The target is a DUF192 domain-containing protein from unclassified Candidatus Micrarchaeota.

Target sequence: MVQVRKKANKRVLWPYCATASTHFRKMKGIMFKKAFEPLLFDFDEEGTRRNAIHSFFCPQFDAVFLDSSKKIVDVIPQIKPWNPFIVPAKPARYLIETPAGDAKRVRVKIGMQLEWK

Starting minibinder sequence: EEEEEEEELEEIEEEADEYFKDDDEEIKKFAQFIRFLIREMRIVKRLSKDGSDDSEESKKYLLMMAHAFLKKLKKKNKPELAKFVERLIKIIQ

Computed backbone of the complex, before any changes:
């Protein structure tokens, strides 16, 4: 679990964000869940199509993509289940998957610099 | 044995190719999930060869996903696609 904050003013966006650190955790993601904590992924390498995600067996969620410097480069809200191919608009290294509506609630915006410990 | 498993995966991919071009969006999505399963199976095989502690949990989860998908395909009356998933389950087990 990590805390995710806006770097500029330390505003806490998610006090509890799970991390997907193993292949098992990354593959499992939020599949077959009705409710979940925000989940942080590290793709290891920055990219667009190579870091595409899916929503098979997933609840609705928001996807927040960040580049290697942890700057938000894409926000895709309200992703519906059974979408096989969801590509970030700009190269991304990290992804935060959140319950649908959460990206708006915490007021994330493209260009915002995040941090987490 | 590993060569036989990979050959079977390649055959399933080739046979499933026509469904990626299907006019029915639901069939295309299901074919894409078959491709996803095969991709994950190859990754898990590599994790197992590398001695990763992660590989056994990943394999169990793959099997669970494949069975859930098989149930969905049968409910949706997609027997041709279900046959592909049954072949995949035999490889995973």
């Amino acid at each position: 679990m990590v805390q995710v904050r806006k770097k500029a003013n330390k505003r806490v966006l998610w006090p509890y964000c799970a991390t997907a650190s193993t292949h098992f955790r990354k593959m499992k993601g939020i599949m077959f869940k009705k409710a979940f904590e925000p989940l942080l992924f590290d793709f290891d390498e920055e990219g667009t199509r190579r870091n595409a995600i899916h929503s098979f067996f997933c609840p609705q969620f928001d996807a927040v993509f960040l580049d290697s410097s942890k700057k938000i480069v894409d926000v895709i809200p309200q992703i519906k289940p059974w979408n096989p191919f969801i590509v970030p608009a700009k190269p991304a290294r990290y992804l935060i998957e959140t319950p649908a509506g959460d990206a708006k609630r915490v007021r994330v915006k493209i260009g915002m610099q995040l941090e987490w410990k | 044995e590993e060569e036989e498993e990979e050959e079977e995966l390649e055959e399933i991919e080739e046979e499933a190719d026509e469904y990626f071009k299907d006019d029915d969006e639901e069939i295309k999505k299901f074919a894409q999930f078959i491709r996803f399963l095969i991709r994950e199976m190859r990754i898990v095989k590599r994790l197992s060869k590398d001695g990763s502690d992660d590989s056994e949990e990943s394999k169990k989860y793959l099997l669970m996903m494949a069975h859930a998908f098989l149930k969905k395909l049968k409910k949706k009356n997609k027997p041709e696609l279900a046959k592909f998933v049954e072949r995949l389950i035999k490889i995973i087990q």

Nothing here is measured: all structures and effects on binding are a model's predictions.

## Variant 1

What does p.Arg35Val/p.Glu57Gln/p.Met64Lys do to the starting design, the first reference? Binder Arg35, on helix 2, has no steady target contact, while on helix 3 Glu57 rests against target Phe24 and Met64 against target Phe32.

The modelled interface improves, and this variant becomes the reference. Gln57 and Lys64 keep the same partners, and Val35 gains none. Elsewhere, binder Phe30, Phe33 and Phe69 shift their contacts toward target His54 and Phe56. The contacts do not reveal which mutation helps.

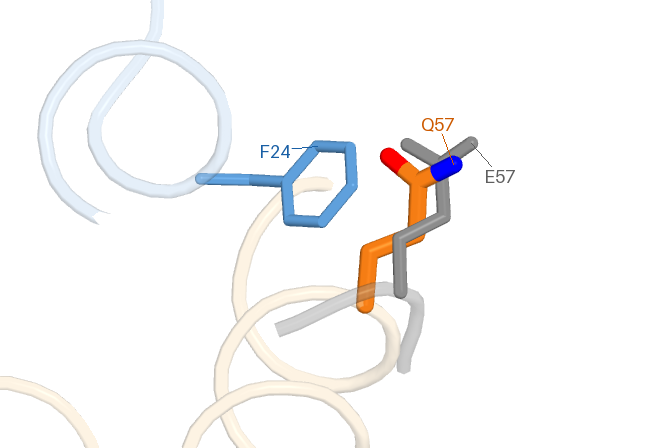
The p.Glu57Gln site beside target Phe24, with the old side chain gray, the new one orange and the target blue. Throughout, dashed lines are the polar contacts of just the one model drawn; only those that persist from model to model count as bonds in the text.

## Variant 2

How does p.Gln57Tyr/p.Ser58Trp/p.Tyr61Gln fare? On binder helix 3, Gln57 touches target Phe24, Ser58 hydrogen-bonds to that residue's backbone, and Tyr61 lies across target Phe24, Met27, Lys28 and Phe32.

By the model, this variant is far less likely to bind, so the reference stays. It cannot be placed reliably on the target, leaving its contacts unknown. Tryptophan may be too large for the serine's space, and glutamine removes a ring from a largely nonpolar patch.

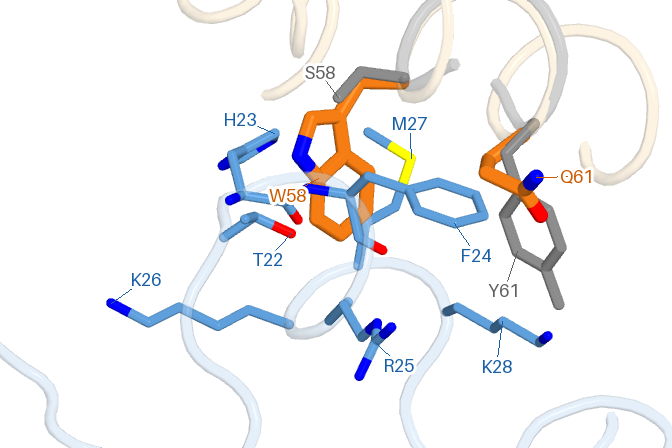
Mutations p.Tyr61Gln/p.Ser58Trp laid onto the reference pose, with target residues Thr22 through Lys28.

## Variant 3

What follows from p.Phe33His/p.Gln57Tyr/p.Phe69Ser? Binder Phe33, on helix 2, meets target His54 and Phe56. On helix 3, Gln57 meets target Phe24, and Phe69 meets target Phe56 and Phe57.

The modelled interface deteriorates, and the mutations are dropped. His33 contacts target Phe56 and Trp82, Tyr57 stays on target Phe24, and Ser69 only grazes target Phe57. Replacing phenylalanines with more polar residues probably suits this aromatic surface poorly, though neither change is tested alone.

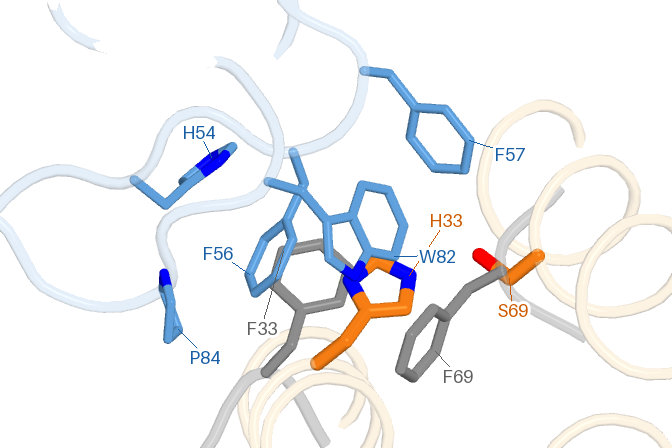
Mutations p.Phe33His/p.Phe69Ser among target His54, Phe56, Phe57, Trp82 and Pro84.

## Variant 4

Does removing a hydroxyl with p.Tyr61Phe matter? Binder Tyr61 sits against target Phe24, Met27, Lys28 and Phe32.

It does: the design is more likely to bind, by the model, and becomes the reference. Phe61 keeps those partners and adds target Met31, while binder Lys29 gains a hydrogen bond to the backbone of target Trp82. A plain ring probably settles better into this hydrophobic patch, where a hydroxyl would be costly to bury.

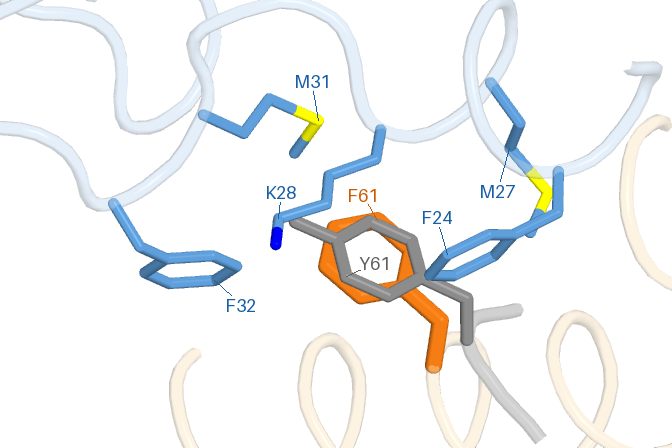
The p.Tyr61Phe site with target Phe24, Met27, Lys28, Met31 and Phe32.

## Variant 5

What happens with p.Gln32Arg/p.Glu40Ser/p.Asp54Glu? On binder helix 2, Gln32 touches target Pro84 and Glu40 touches target Met27. Asp54, on helix 3, leans on target Phe24 and hydrogen-bonds to the backbone of target His23 and Phe24.

The reference stands, because the modelled interface deteriorates. Arg32 and Glu54 preserve the old contacts, but Ser40 hardly reaches target Met27, and binder Lys29 loses its hydrogen bond. Shortening residue 40 is a plausible cause, although the other mutations may contribute.

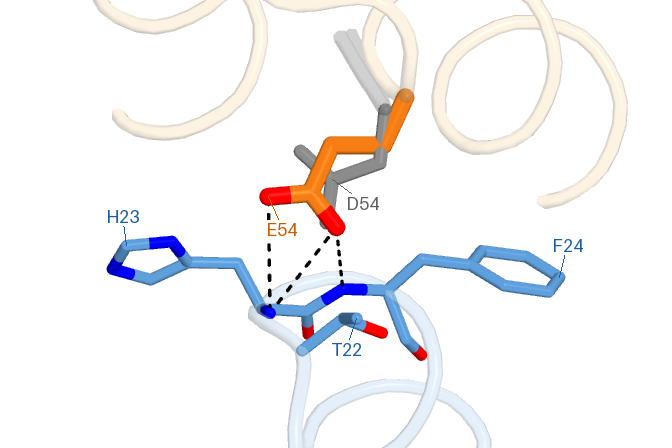
Mutation p.Asp54Glu next to target Thr22, His23 and Phe24.

## Variant 6

How does the interface respond to p.Phe36Leu/p.Ser58Phe/p.Ala68Phe? Binder Phe36, on helix 2, contacts target His54 and Phe56. On helix 3, Ser58 skims target His23, Phe24 and Met27, and Ala68 touches target Phe32 and Phe57.

The modelled interface deteriorates sharply, and nothing is kept. Leu36 and Phe68 retain their partners, and Phe58 presses on the residues that serine skimmed. However, binder Lys29 and Phe33 lose target Trp82, and binder Leu47 loses target His23. Bulk at 58 and 68 may wedge the proteins apart, and losing the ring at 36 may add to the cost.

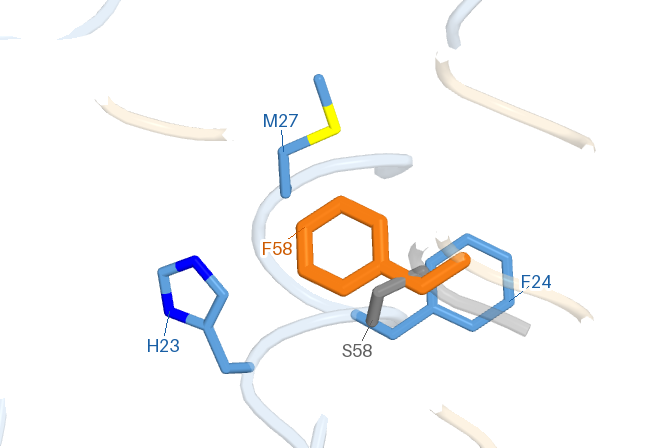
Mutation p.Ser58Phe facing target His23, Phe24 and Met27.

## Variant 7

What is the effect of p.Tyr19Glu/p.Gln32Arg? Binder Tyr19, on helix 1, makes no lasting target contact, and Gln32 lies against target Pro84.

Binding becomes less likely, by the model, so the reference is retained. Glu19 also lacks a steady partner. Arg32 touches target Pro84 and Phe85 but comes close to target Arg49. Repulsion between these positive charges could hurt, as could an effect of Glu19 on the binder's own fold.

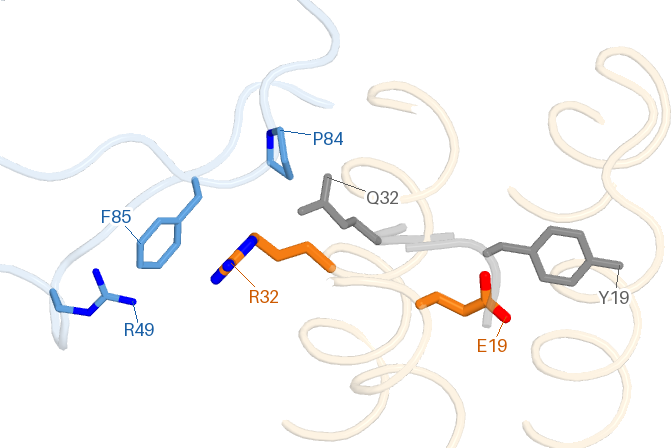
Mutations p.Gln32Arg/p.Tyr19Glu, shown with target Arg49, Pro84 and Phe85.

## Variant 8

What comes of removing a charge with p.Glu40Gln? Binder Glu40 rests on target Met27.

The modelled interface is essentially unchanged, and Glu40 stays. Gln40 makes the same contact, which suggests that reach matters more than charge here and fits the earlier result with the shorter serine.

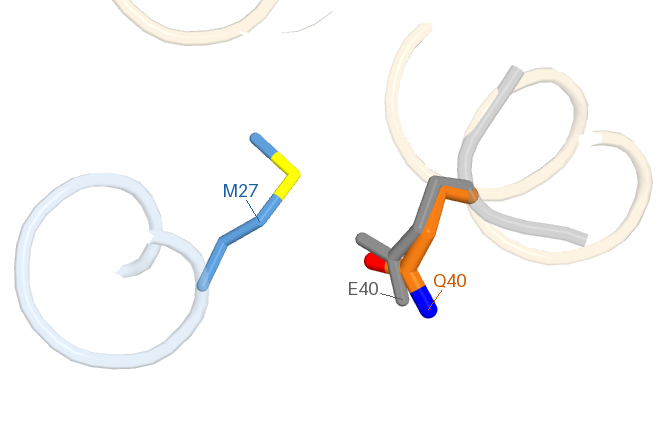
The p.Glu40Gln site beside target Met27.

## Variant 9

Where does p.Gln32Arg/p.Met65Val lead? Binder Gln32 contacts target Pro84, while Met65, on helix 3, contacts target Met31 and Phe32.

The modelled interface improves, and both mutations enter the reference. Each new residue keeps its predecessor's partners. Binder Leu62 now reaches target Met27, and binder Phe30 and Phe33 move from target Trp82 toward Phe56 and His54. Compact valine may let the helix sit closer. Arg32 also appears in two poorer variants, making Val65 the likelier contributor, but it is not tested alone.

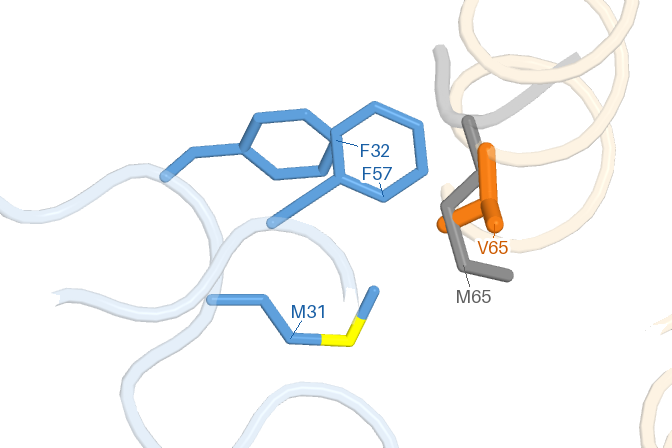
Mutation p.Met65Val with target Met31, Phe32 and Phe57.

## Variant 10

How does p.Phe33Leu/p.Phe36Trp/p.Ile43Val compare? Along binder helix 2, Phe33 touches target His54 and Phe56, Phe36 touches target His54, and Ile43 just brushes target His23.

By the model, it is about as likely to bind as the reference, which remains. Trp36 hydrogen-bonds to target His54 and extends to target Met27 and Met31. Leu33 meets target Phe56 and Trp82, and Val43 meets target His23, but binder Phe30 and Phe69 lose target Phe56. Gains and losses may cancel.

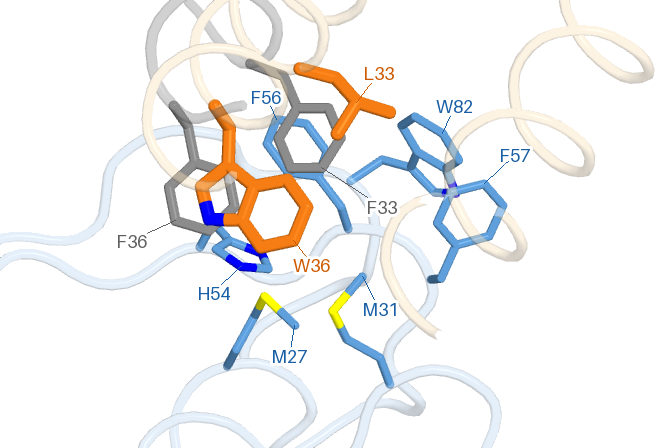
Mutations p.Phe33Leu/p.Phe36Trp amid target Met27, Met31, His54, Phe56, Phe57 and Trp82.

## Variant 11

What does p.Phe36Trp do alone? In the reference, binder Phe36 lies against target His54.

This design is more likely to bind, by the model, and takes over as the reference. Trp36 keeps target His54 and adds target Met27, so the larger ring probably helps by bridging the target's loop and helix. It follows that Leu33, Val43 or both likely offset this benefit in the previous variant.

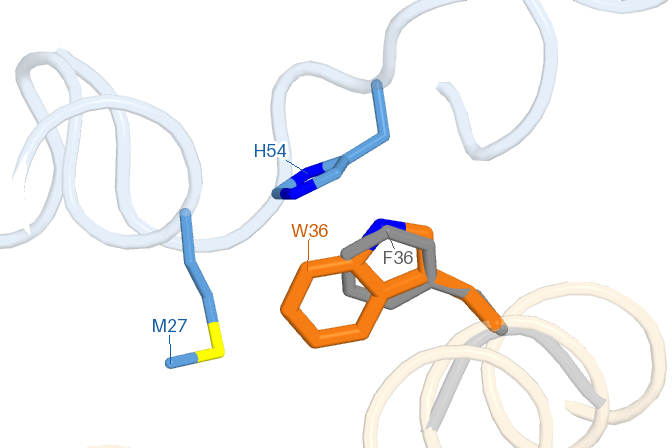
The p.Phe36Trp site with target Met27 and His54.

## Variant 12

What results from p.Phe33Met/p.Lys64Arg/p.Phe69Ile? Binder Phe33 contacts target His54 and Phe56, Lys64 contacts target Phe32, and Phe69 contacts target Phe56 and Phe57.

The modelled interface deteriorates, and the variant is set aside. Met33 trades target His54 for Trp82, Arg64 stays on target Phe32, and Ile69 keeps only target Phe57. Binder Phe30 also loses target Phe56. Together with variant 3, this suggests that position 33, 69 or both need an aromatic ring as well as hydrophobicity.

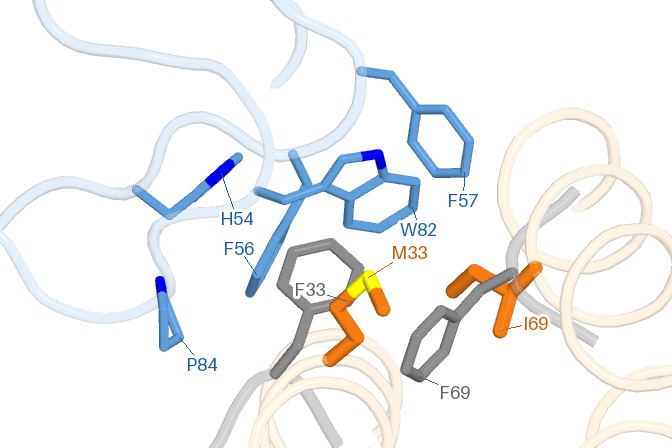
Mutations p.Phe33Met/p.Phe69Ile near target His54, Phe56, Phe57, Trp82 and Pro84.

## Variant 13

Does p.Val44Thr/p.Asp54Glu shift the prediction? Binder Val44, on helix 2, has no stable target partner. Asp54 sits against target Thr22, His23 and Phe24, hydrogen-bonding to the backbone of His23 and Phe24.

The modelled interface holds level, and the reference is kept. Thr44 gains no partner, while Glu54 loses target Thr22 but preserves the hydrogen bonds. Either carboxylate seems able to cap the exposed backbone amides at the start of this target helix.

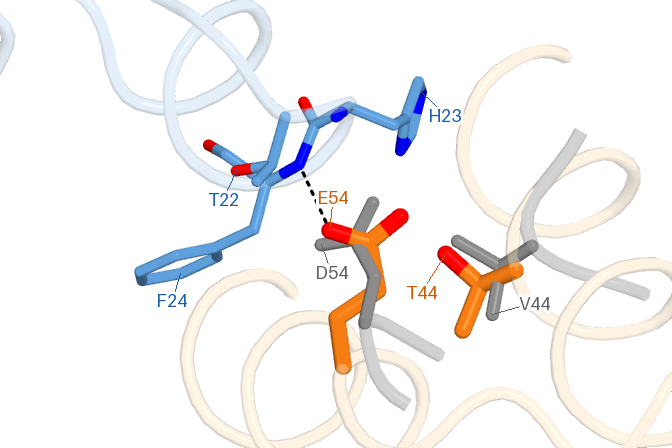
Mutations p.Asp54Glu/p.Val44Thr, shown with target Thr22, His23 and Phe24.

## Variant 14

What about shortening a side chain with p.Lys29Ser? Binder Lys29, on helix 2, touches target Pro84.

Predicted binding is much the same, so Lys29 remains. Ser29 still touches target Pro84 and adds a hydrogen bond to the backbone of target Trp82. That bond may merely replace one to water, bringing little net gain.

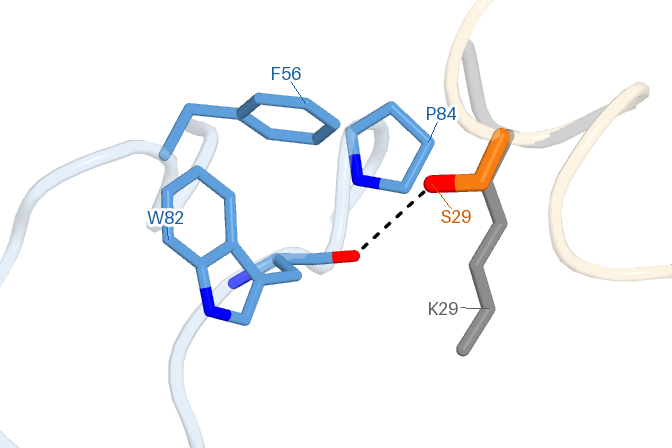
The p.Lys29Ser site with target Phe56, Trp82 and Pro84.

## Variant 15

How does p.Phe20Leu affect the design? Binder Phe20, on helix 1, has no persistent contact with the target.

The model finds binding about equally likely, and the mutation is not adopted. Leu20 also lacks a target partner. Binder Arg32 gains target Phe85 and binder Asp54 no longer rests against target Phe24, apparently with little net effect.

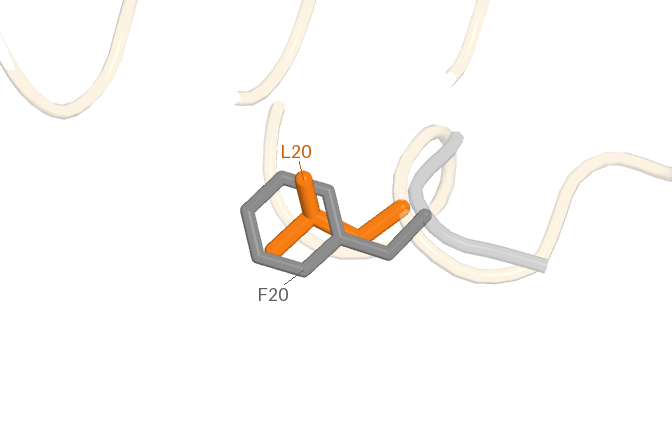
The p.Phe20Leu site, with no target residue near enough to draw.

## Variant 16

Does a more polar residue, through p.Ile27Thr, make a difference? Binder Ile27, on helix 2, makes no steady target contact.

The modelled interface is about the same, and the reference stays. Thr27 does not engage the target either, which probably explains the tolerance.

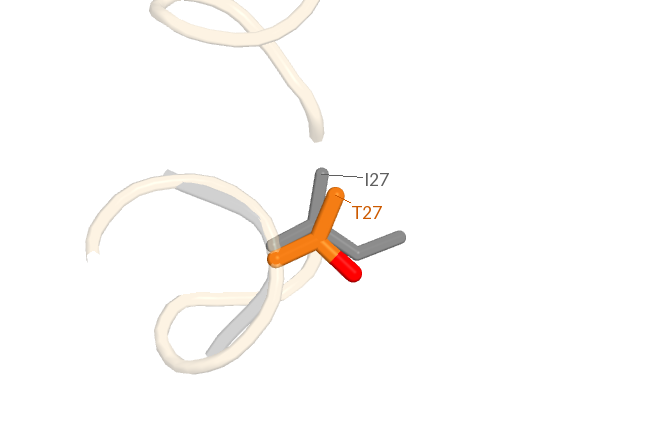
Mutation p.Ile27Thr, too far from the target for any of its residues to appear.

## What the target wants

The best design is variant 11, which carries p.Gln32Arg/p.Arg35Val/p.Phe36Trp/p.Glu57Gln/p.Tyr61Phe/p.Met64Lys/p.Met65Val. By the model, it is far more likely to bind than the starting design, and its interface is predicted with confidence.

Final sequence: EEEEEEEELEEIEEEADEYFKDDDEEIKKFARFIVWLIREMRIVKRLSKDGSDDSEQSKKFLLKVAHAFLKKLKKKNKPELAKFVERLIKIIQ

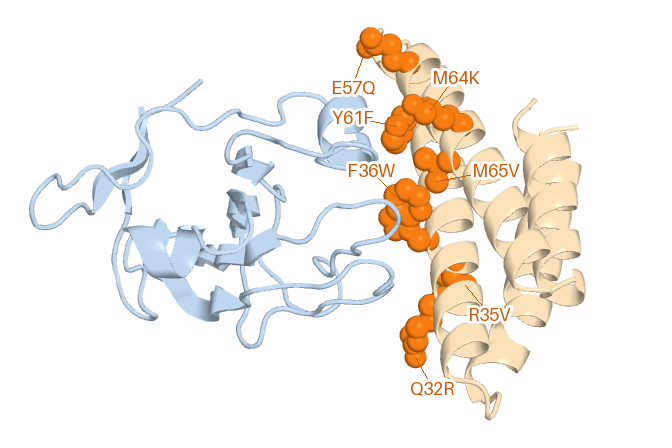
The whole final complex, with the target pale blue, the binder pale orange and side chains that differ from the start as orange spheres.

The predictions favor a hydrophobic, ring-rich face on binder helices 2 and 3. The clearest evidence is for Phe61, which covers target Phe24, Met27, Lys28, Met31 and Phe32, and for Trp36, which spans target Met27 and His54. Combined mutations give less direct support for Phe33 and Phe69 against the target's His54 to Phe57 loop, and for compact Val65 against target Met31 and Phe32.

Around this core, the predictions are consistent with aspartate or glutamate at binder position 54, bonding to the backbone of target His23 and Phe24, and with glutamate or glutamine at position 40, reaching target Met27. They disfavor variants that put large rings in place of the small binder Ser58 or Ala68, strip the rings from 61 or from 33 and 69 together, or shorten residue 40, although each of these changes comes with others. Positive charge close to target Arg49 is also a possible liability.